The target was a PIN domain-containing protein from Betaproteobacteria.

Target sequence: MAAFIDTNIMVYADDAAFPRKQAIAAALIAQRYTDGDAVISSQVMQEYYNAAVNKLKIEPAIAVERLQFFANFQVVSATPQLVIAATDLHRLRKLSFWDALILQAAITSGCDTLYSEDLNAGEIINGVKIVNPFAEESA

Starting binder, a 73-residue minibinder: MTQREENQMILDLLYRALAEAEARVRRLARDPRATKAELRFAKTFAEIVANALPNKIKEAEEFERRRRASGEQ

The site was mostly helical. The target's Ala23, Ile24, Ala26, Ala27 and Ala30 formed a nonpolar patch, bordered by Pro19, Arg20 and Gln22 at one end and Gln31 and Tyr33 at the other, with Arg66, Phe69 and Asn72 alongside. The binder met it with two helices.

All structures and binding outcomes here were computed, not measured. Each mutant was made from, and compared with, the best design so far, called the template.

## Mutant 1: I10Q/R24E/E47Q

In the starting binder, Ile10 on helix 1 rested against the target's Ala23 and Ile24, Arg24 grazed target Tyr33, and Glu47 on helix 2 formed a salt bridge with target Arg66 near the like-charged Glu65. Predicted affinity fell sharply, and no reliable binding pose emerged. A polar amide on the nonpolar patch and the loss of the salt bridge were both plausible causes.

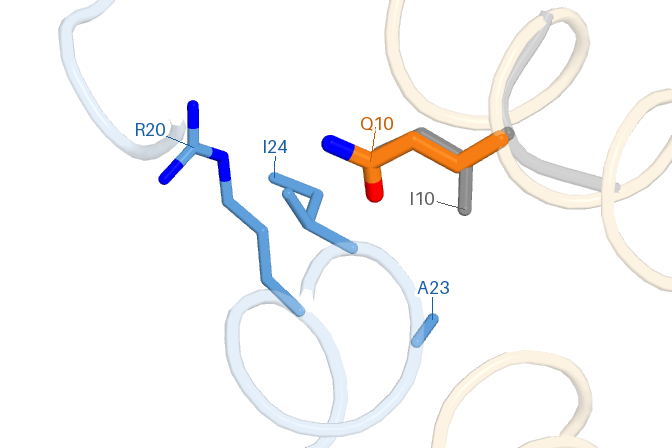
I10Q laid onto the template's pose near target Arg20, Ala23 and Ile24, with the old side chain gray, the new one orange and target residues blue. Dashes in these pictures mark polar contacts in a single prediction; the discussion ignores those that don't recur across predictions.

## Mutant 2: A17S/N51R/A52L

Binder Ala17 lightly touched target Ala30, Asn51 brushed target Gln22 and Arg66, and Ala52 sat against that same glutamine. These swaps were computed to be strongly unfavorable. The binder could not be placed with confidence, although crowding by leucine or repulsion between arginines might have contributed.

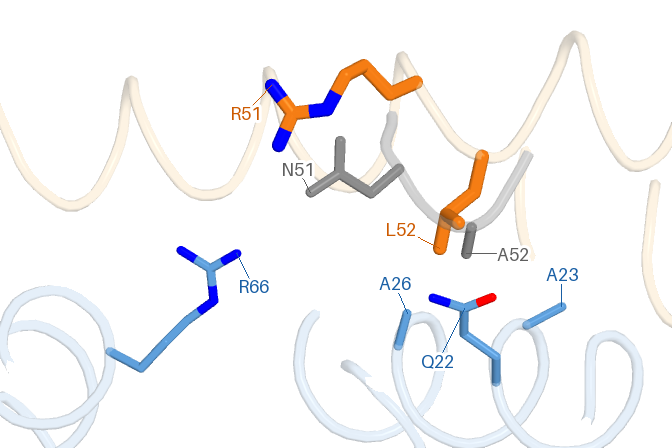
A52L and N51R beside target Gln22, Ala23, Ala26 and Arg66.

## Mutant 3: E6L/L13M/N55I

Binder Glu6 paired with target Arg20, Leu13 just reached target Ala27, and Asn55 lay against target Pro19 while hydrogen-bonding to Gln22. The combination was expected to hurt binding badly, and it yielded no dependable pose. Neither leucine nor isoleucine could sustain the polar interactions of the residues they replaced, a possible explanation.

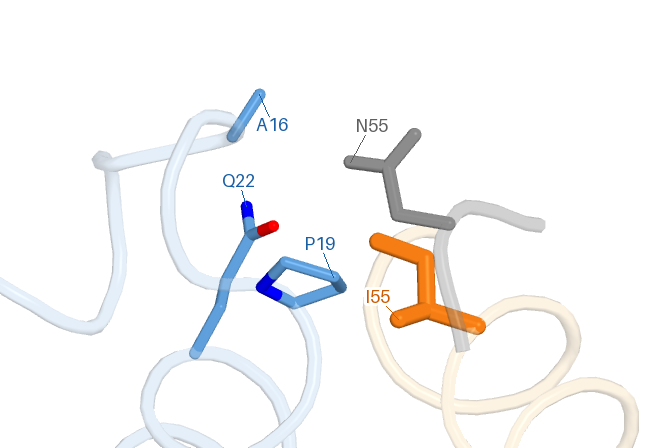
N55I with target Ala16, Pro19 and Gln22.

## Mutant 4: E6F

This swap changed only Glu6, the helix 1 salt-bridge partner of target Arg20. Predicted affinity fell. The new ring lay against target Arg20 and Ile24, and binder Leu14 gained contact with target Ala26, but the added packing apparently did not repay the lost charge pair.

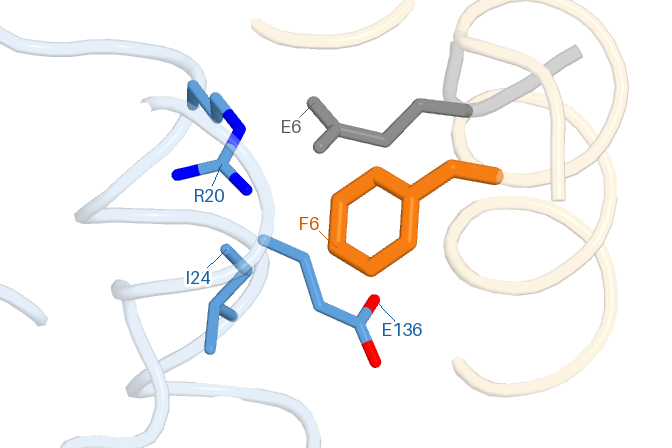
E6F near target Arg20, Ile24 and Glu136.

## Mutant 5: E47G/I48M/N55D

On helix 2, Glu47 paired with target Arg66, Ile48 nestled among the target's Ala26, Arg66 and Phe69, and Asn55 met target Pro19 and Gln22. The computed effect was very unfavorable, leaving the binding geometry uncertain. Glycine removed a charge and may have weakened the helix, though either of the other swaps could also have been responsible.

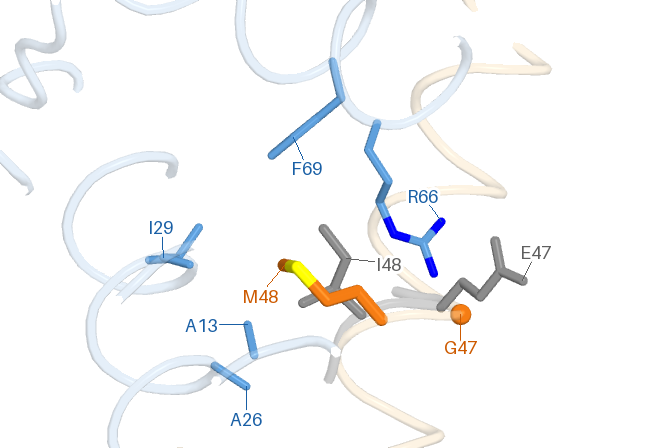
I48M and E47G with target Ala26, Ile29, Arg66 and Phe69.

## Mutant 6: E6R

Here the charge of binder Glu6, opposite target Arg20, was reversed. Predicted affinity dropped steeply, with no trustworthy pose. Phenylalanine had merely removed the attraction, whereas arginine probably added repulsion, which would account for the heavier penalty.

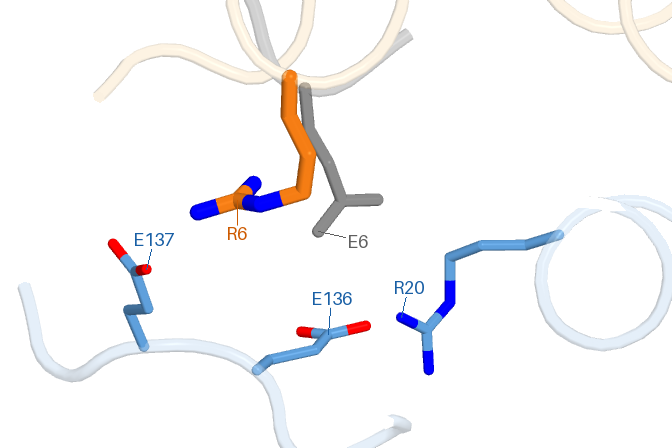
E6R near target Arg20, Glu136 and Glu137.

## Mutant 7: E6S/L14F/V49A

Besides Glu6 and its bridge to target Arg20, this mutant altered Leu14, which covered target Ala23 and Ala27, and Val49, which skimmed target Ala30. Together the swaps were expected to hurt greatly. No convincing complex was modelled. The missing salt bridge probably contributed, and the larger ring or smaller alanine may have spoiled the fit.

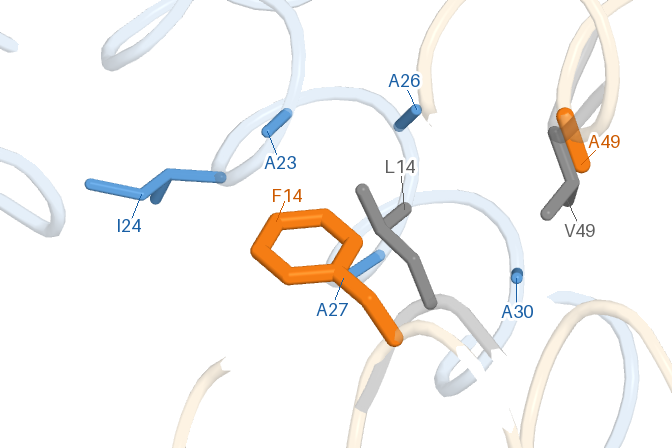
L14F and V49A laid onto the template's pose, with target Ala23, Ala26, Ala27 and Ala30.

## Mutant 8: A52K

Lysine replaced Ala52, the small helix 2 residue lying against target Gln22. This swap alone was computed to be highly unfavorable and gave no credible pose. Considered alongside the leucine in mutant 2, it suggested that the position had little room for a long side chain.

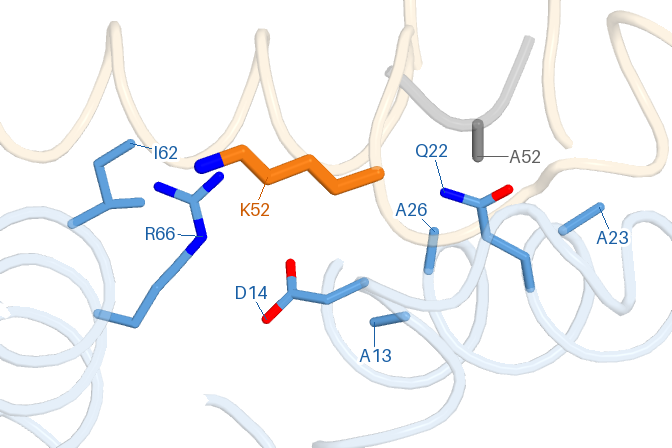
A52K laid onto the template's pose among target Asp14, Gln22, Ala23, Ala26 and Arg66.

## Mutant 9: F41N

The template was still the starting design, in which Phe41 on helix 2 leaned on target Asn72. With asparagine there, predicted affinity rose greatly, and this mutant became the template. Asn41 hydrogen-bonded to target Asn72, suggesting that a compact amide suited this polar edge better than a bulky ring.

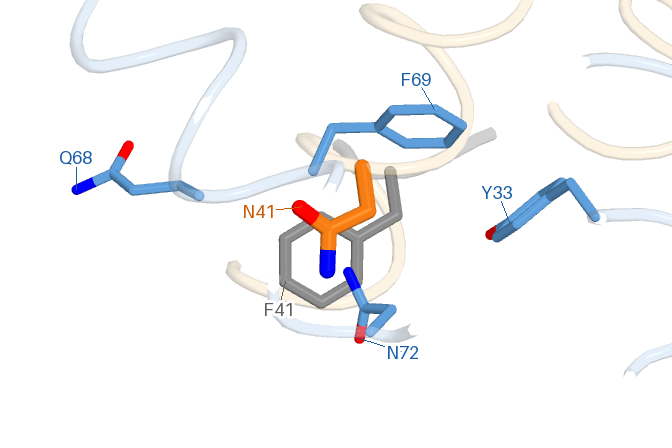
F41N with target Tyr33, Gln68, Phe69 and Asn72.

## Mutant 10: A17K

Ala17 on helix 1 had only a glancing contact with target Ala30. Swapping it for lysine left predicted affinity about the same, so the template stood. Lys17 lay along target Ala30 and Gln31 and hydrogen-bonded to the latter, while binder Leu13 settled onto target Ala27. The cost of ordering a flexible side chain may have offset these contacts.

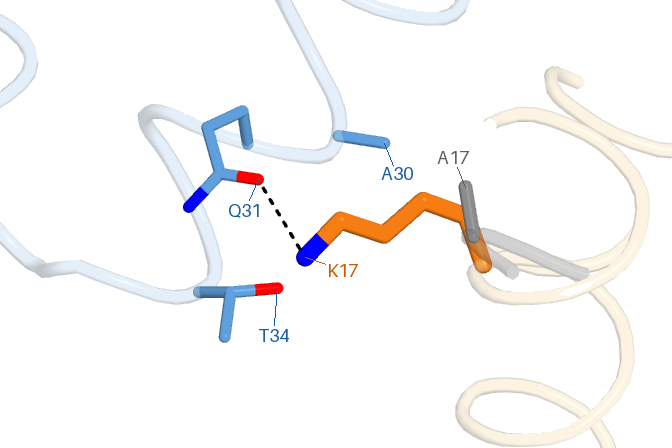
A17K beside target Ala30, Gln31 and Thr34.

## Mutant 11: A17K/F45A/K56Y

Ala17 still grazed target Ala30. On helix 2, Phe45 pressed against the target's Ala30, Tyr33 and Phe69, and Lys56 against target Ala23. The swaps were computed to be strongly favorable, and all were carried forward with F41N as the new template.

Lys17 met target Ala27 and hydrogen-bonded to Gln31, Ala45 retained contact with target Tyr33 and Phe69, and Tyr56 spread over target Pro19, Arg20 and Ala23. Elsewhere, binder Asn41 gained packing against target Tyr33 and Asn72, as did Leu13 against target Ala27. Binder Ile10 and Leu14 lost their contacts with target Ala23 and Ala27, respectively, and Glu47 no longer lay close to target Glu65.

Trimming residue 45 may have let the helix reseat against the target's aromatic rings, while tyrosine offered a broader packing surface. Since A17K alone had been neutral, the gain probably required at least one of the other swaps, but neither was isolated.

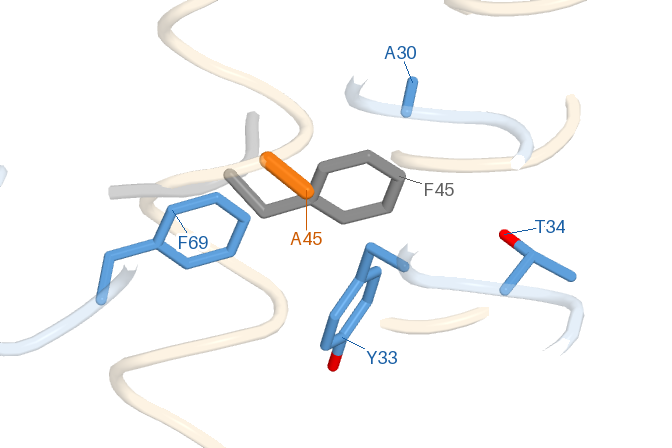
F45A with target Ala30, Tyr33, Thr34 and Phe69.

## Mutant 12: P32K

Pro32 occupied a binder loop and made no lasting contact with the target. Its replacement was computed to be roughly neutral and was not kept. Lysine likewise stayed clear of the target, which probably explained the indifference.

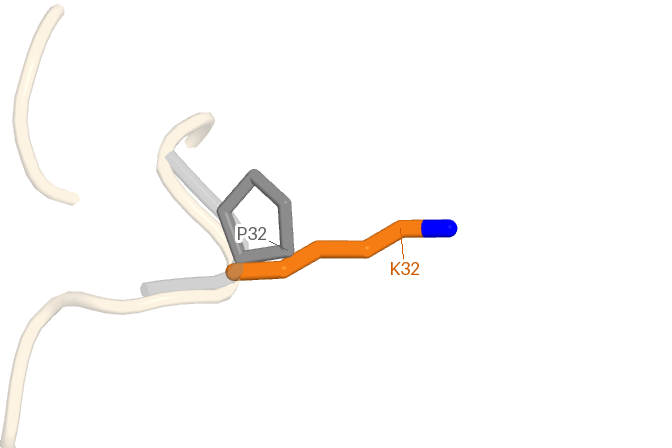
P32K, with no target residue near enough to draw.

## Mutant 13: L14F/E38Q/R40E

Binder Leu14 rested on target Ala23, while Glu38 and Arg40 on helix 2 brushed target Tyr33 and Gln68, respectively. Predicted affinity fell far below that of the template, which was retained. Phe14 and Gln38 kept the old contacts, but Glu40 had no stable partner, and binder Leu13 and Arg24 lost their packing against target Ala27 and Tyr33. The larger ring might have shifted helix 1, in keeping with mutant 7, but the charge changes could not be excluded.

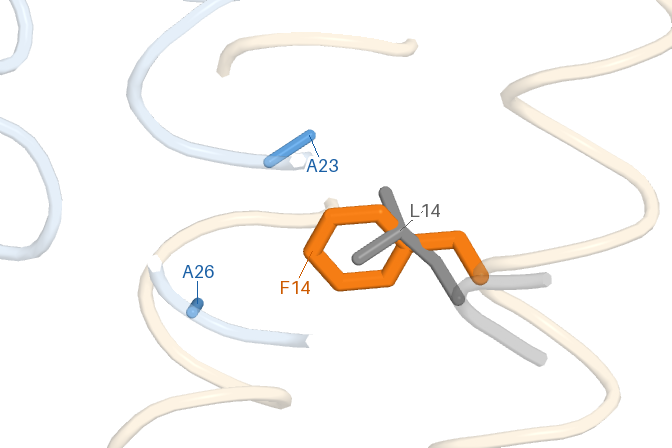
L14F facing target Ala23 and Ala26.

## Mutant 14: A37E

Ala37 on helix 2 had no regular partner on the target. Glutamate was expected neither to help nor to hurt appreciably, and the template stayed. The new carboxylate found no partner either.

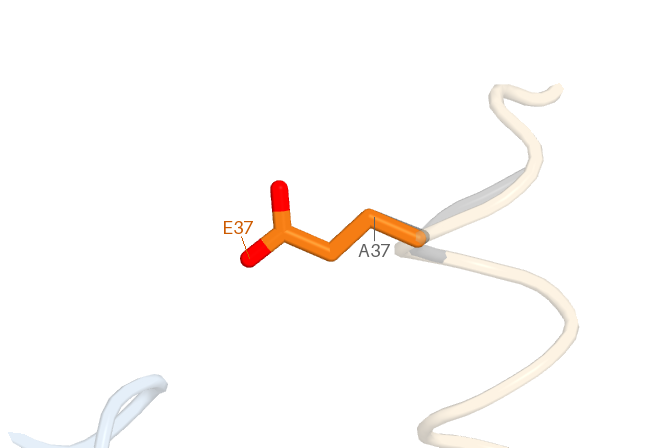
A37E, with no target residue in drawing range.

## Mutant 15: T2S

Thr2 lay in the loop at the binder's amino terminus, off the interface. Predicted affinity hardly moved, and the swap was dropped. Serine, a chemically similar residue, also remained uninvolved.

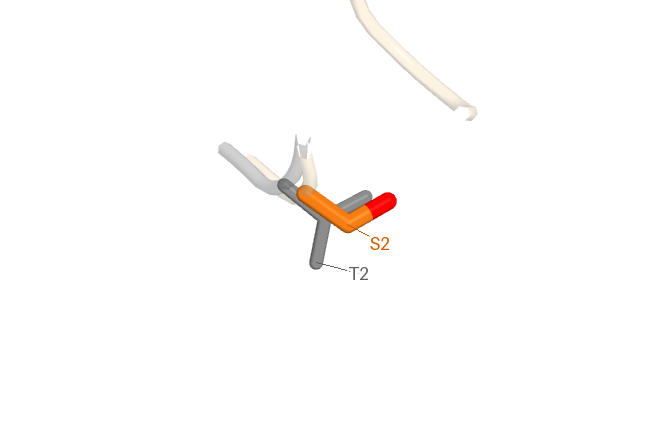
T2S, with no target residue close enough to show.

## Mutant 16: Q3R

Gln3, at the start of helix 1, did not consistently touch the target. Arginine made little computed difference and was not adopted. Its charge presumably lay too far from the target to matter, as no persistent contact formed.

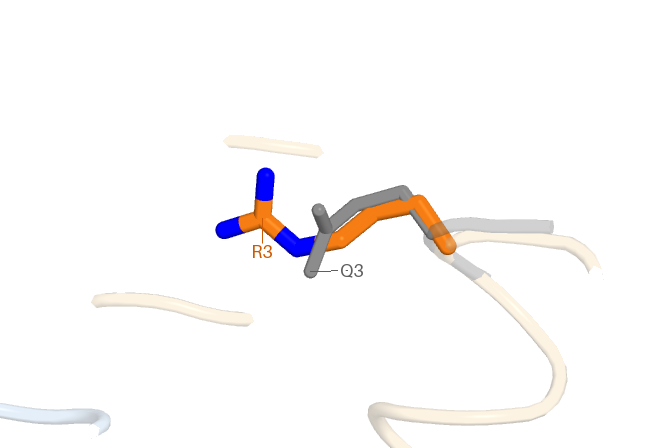
Q3R, with no nearby target residue to display.

## The final design

The best design overall was mutant 11, carrying A17K/F41N/F45A/K56Y relative to the start. Its predicted affinity was far higher than the starting binder's, and its interface was modelled with confidence.

Final sequence: MTQREENQMILDLLYRKLAEAEARVRRLARDPRATKAELRNAKTAAEIVANALPNYIKEAEEFERRRRASGEQ

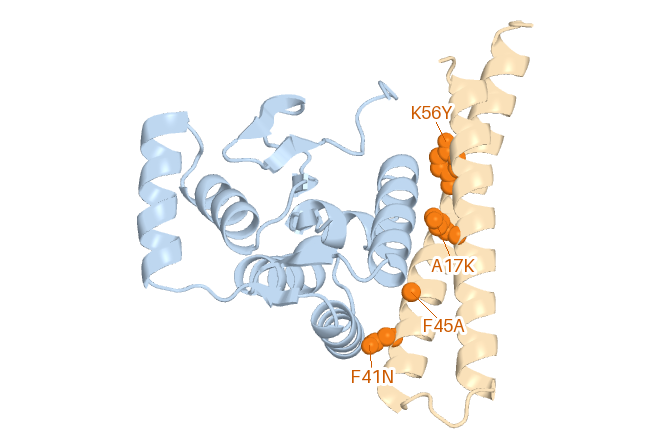
The final complex, with the target pale blue, the binder pale orange and side chains that differ from the start as orange spheres.

The predictions favored an aliphatic center, with binder Ile10, Leu13 and Leu14 covering target Ile24, Ala27 and Ala23, and Ile48 meeting target Ala26, Arg66 and Phe69. Small binder residues completed the fit: Thr44 against target Phe69, Ala45 against both that ring and Tyr33, and Ala52 against target Gln22. The backbone of binder Ala42 hydrogen-bonded to target Tyr33.

Around this center they favored matched polar groups, most clearly an acid at binder position 6 for target Arg20 and a small amide at 41 beside target Asn72. The best design also paired Glu47 with target Arg66, Asn55 with target Gln22 and Lys17 with target Gln31, and laid the aromatic Tyr56 over target Pro19, although none of these was shown to help individually.

The predictions argued against giving up the acid at binder position 6, especially for a positive charge, and against a long side chain at 52 or phenylalanine at 41. Less certainly, because the swaps came in groups, they disfavored a bulky ring at 14, a polar residue at 10 and the removal of the polar contacts at 47 and 55.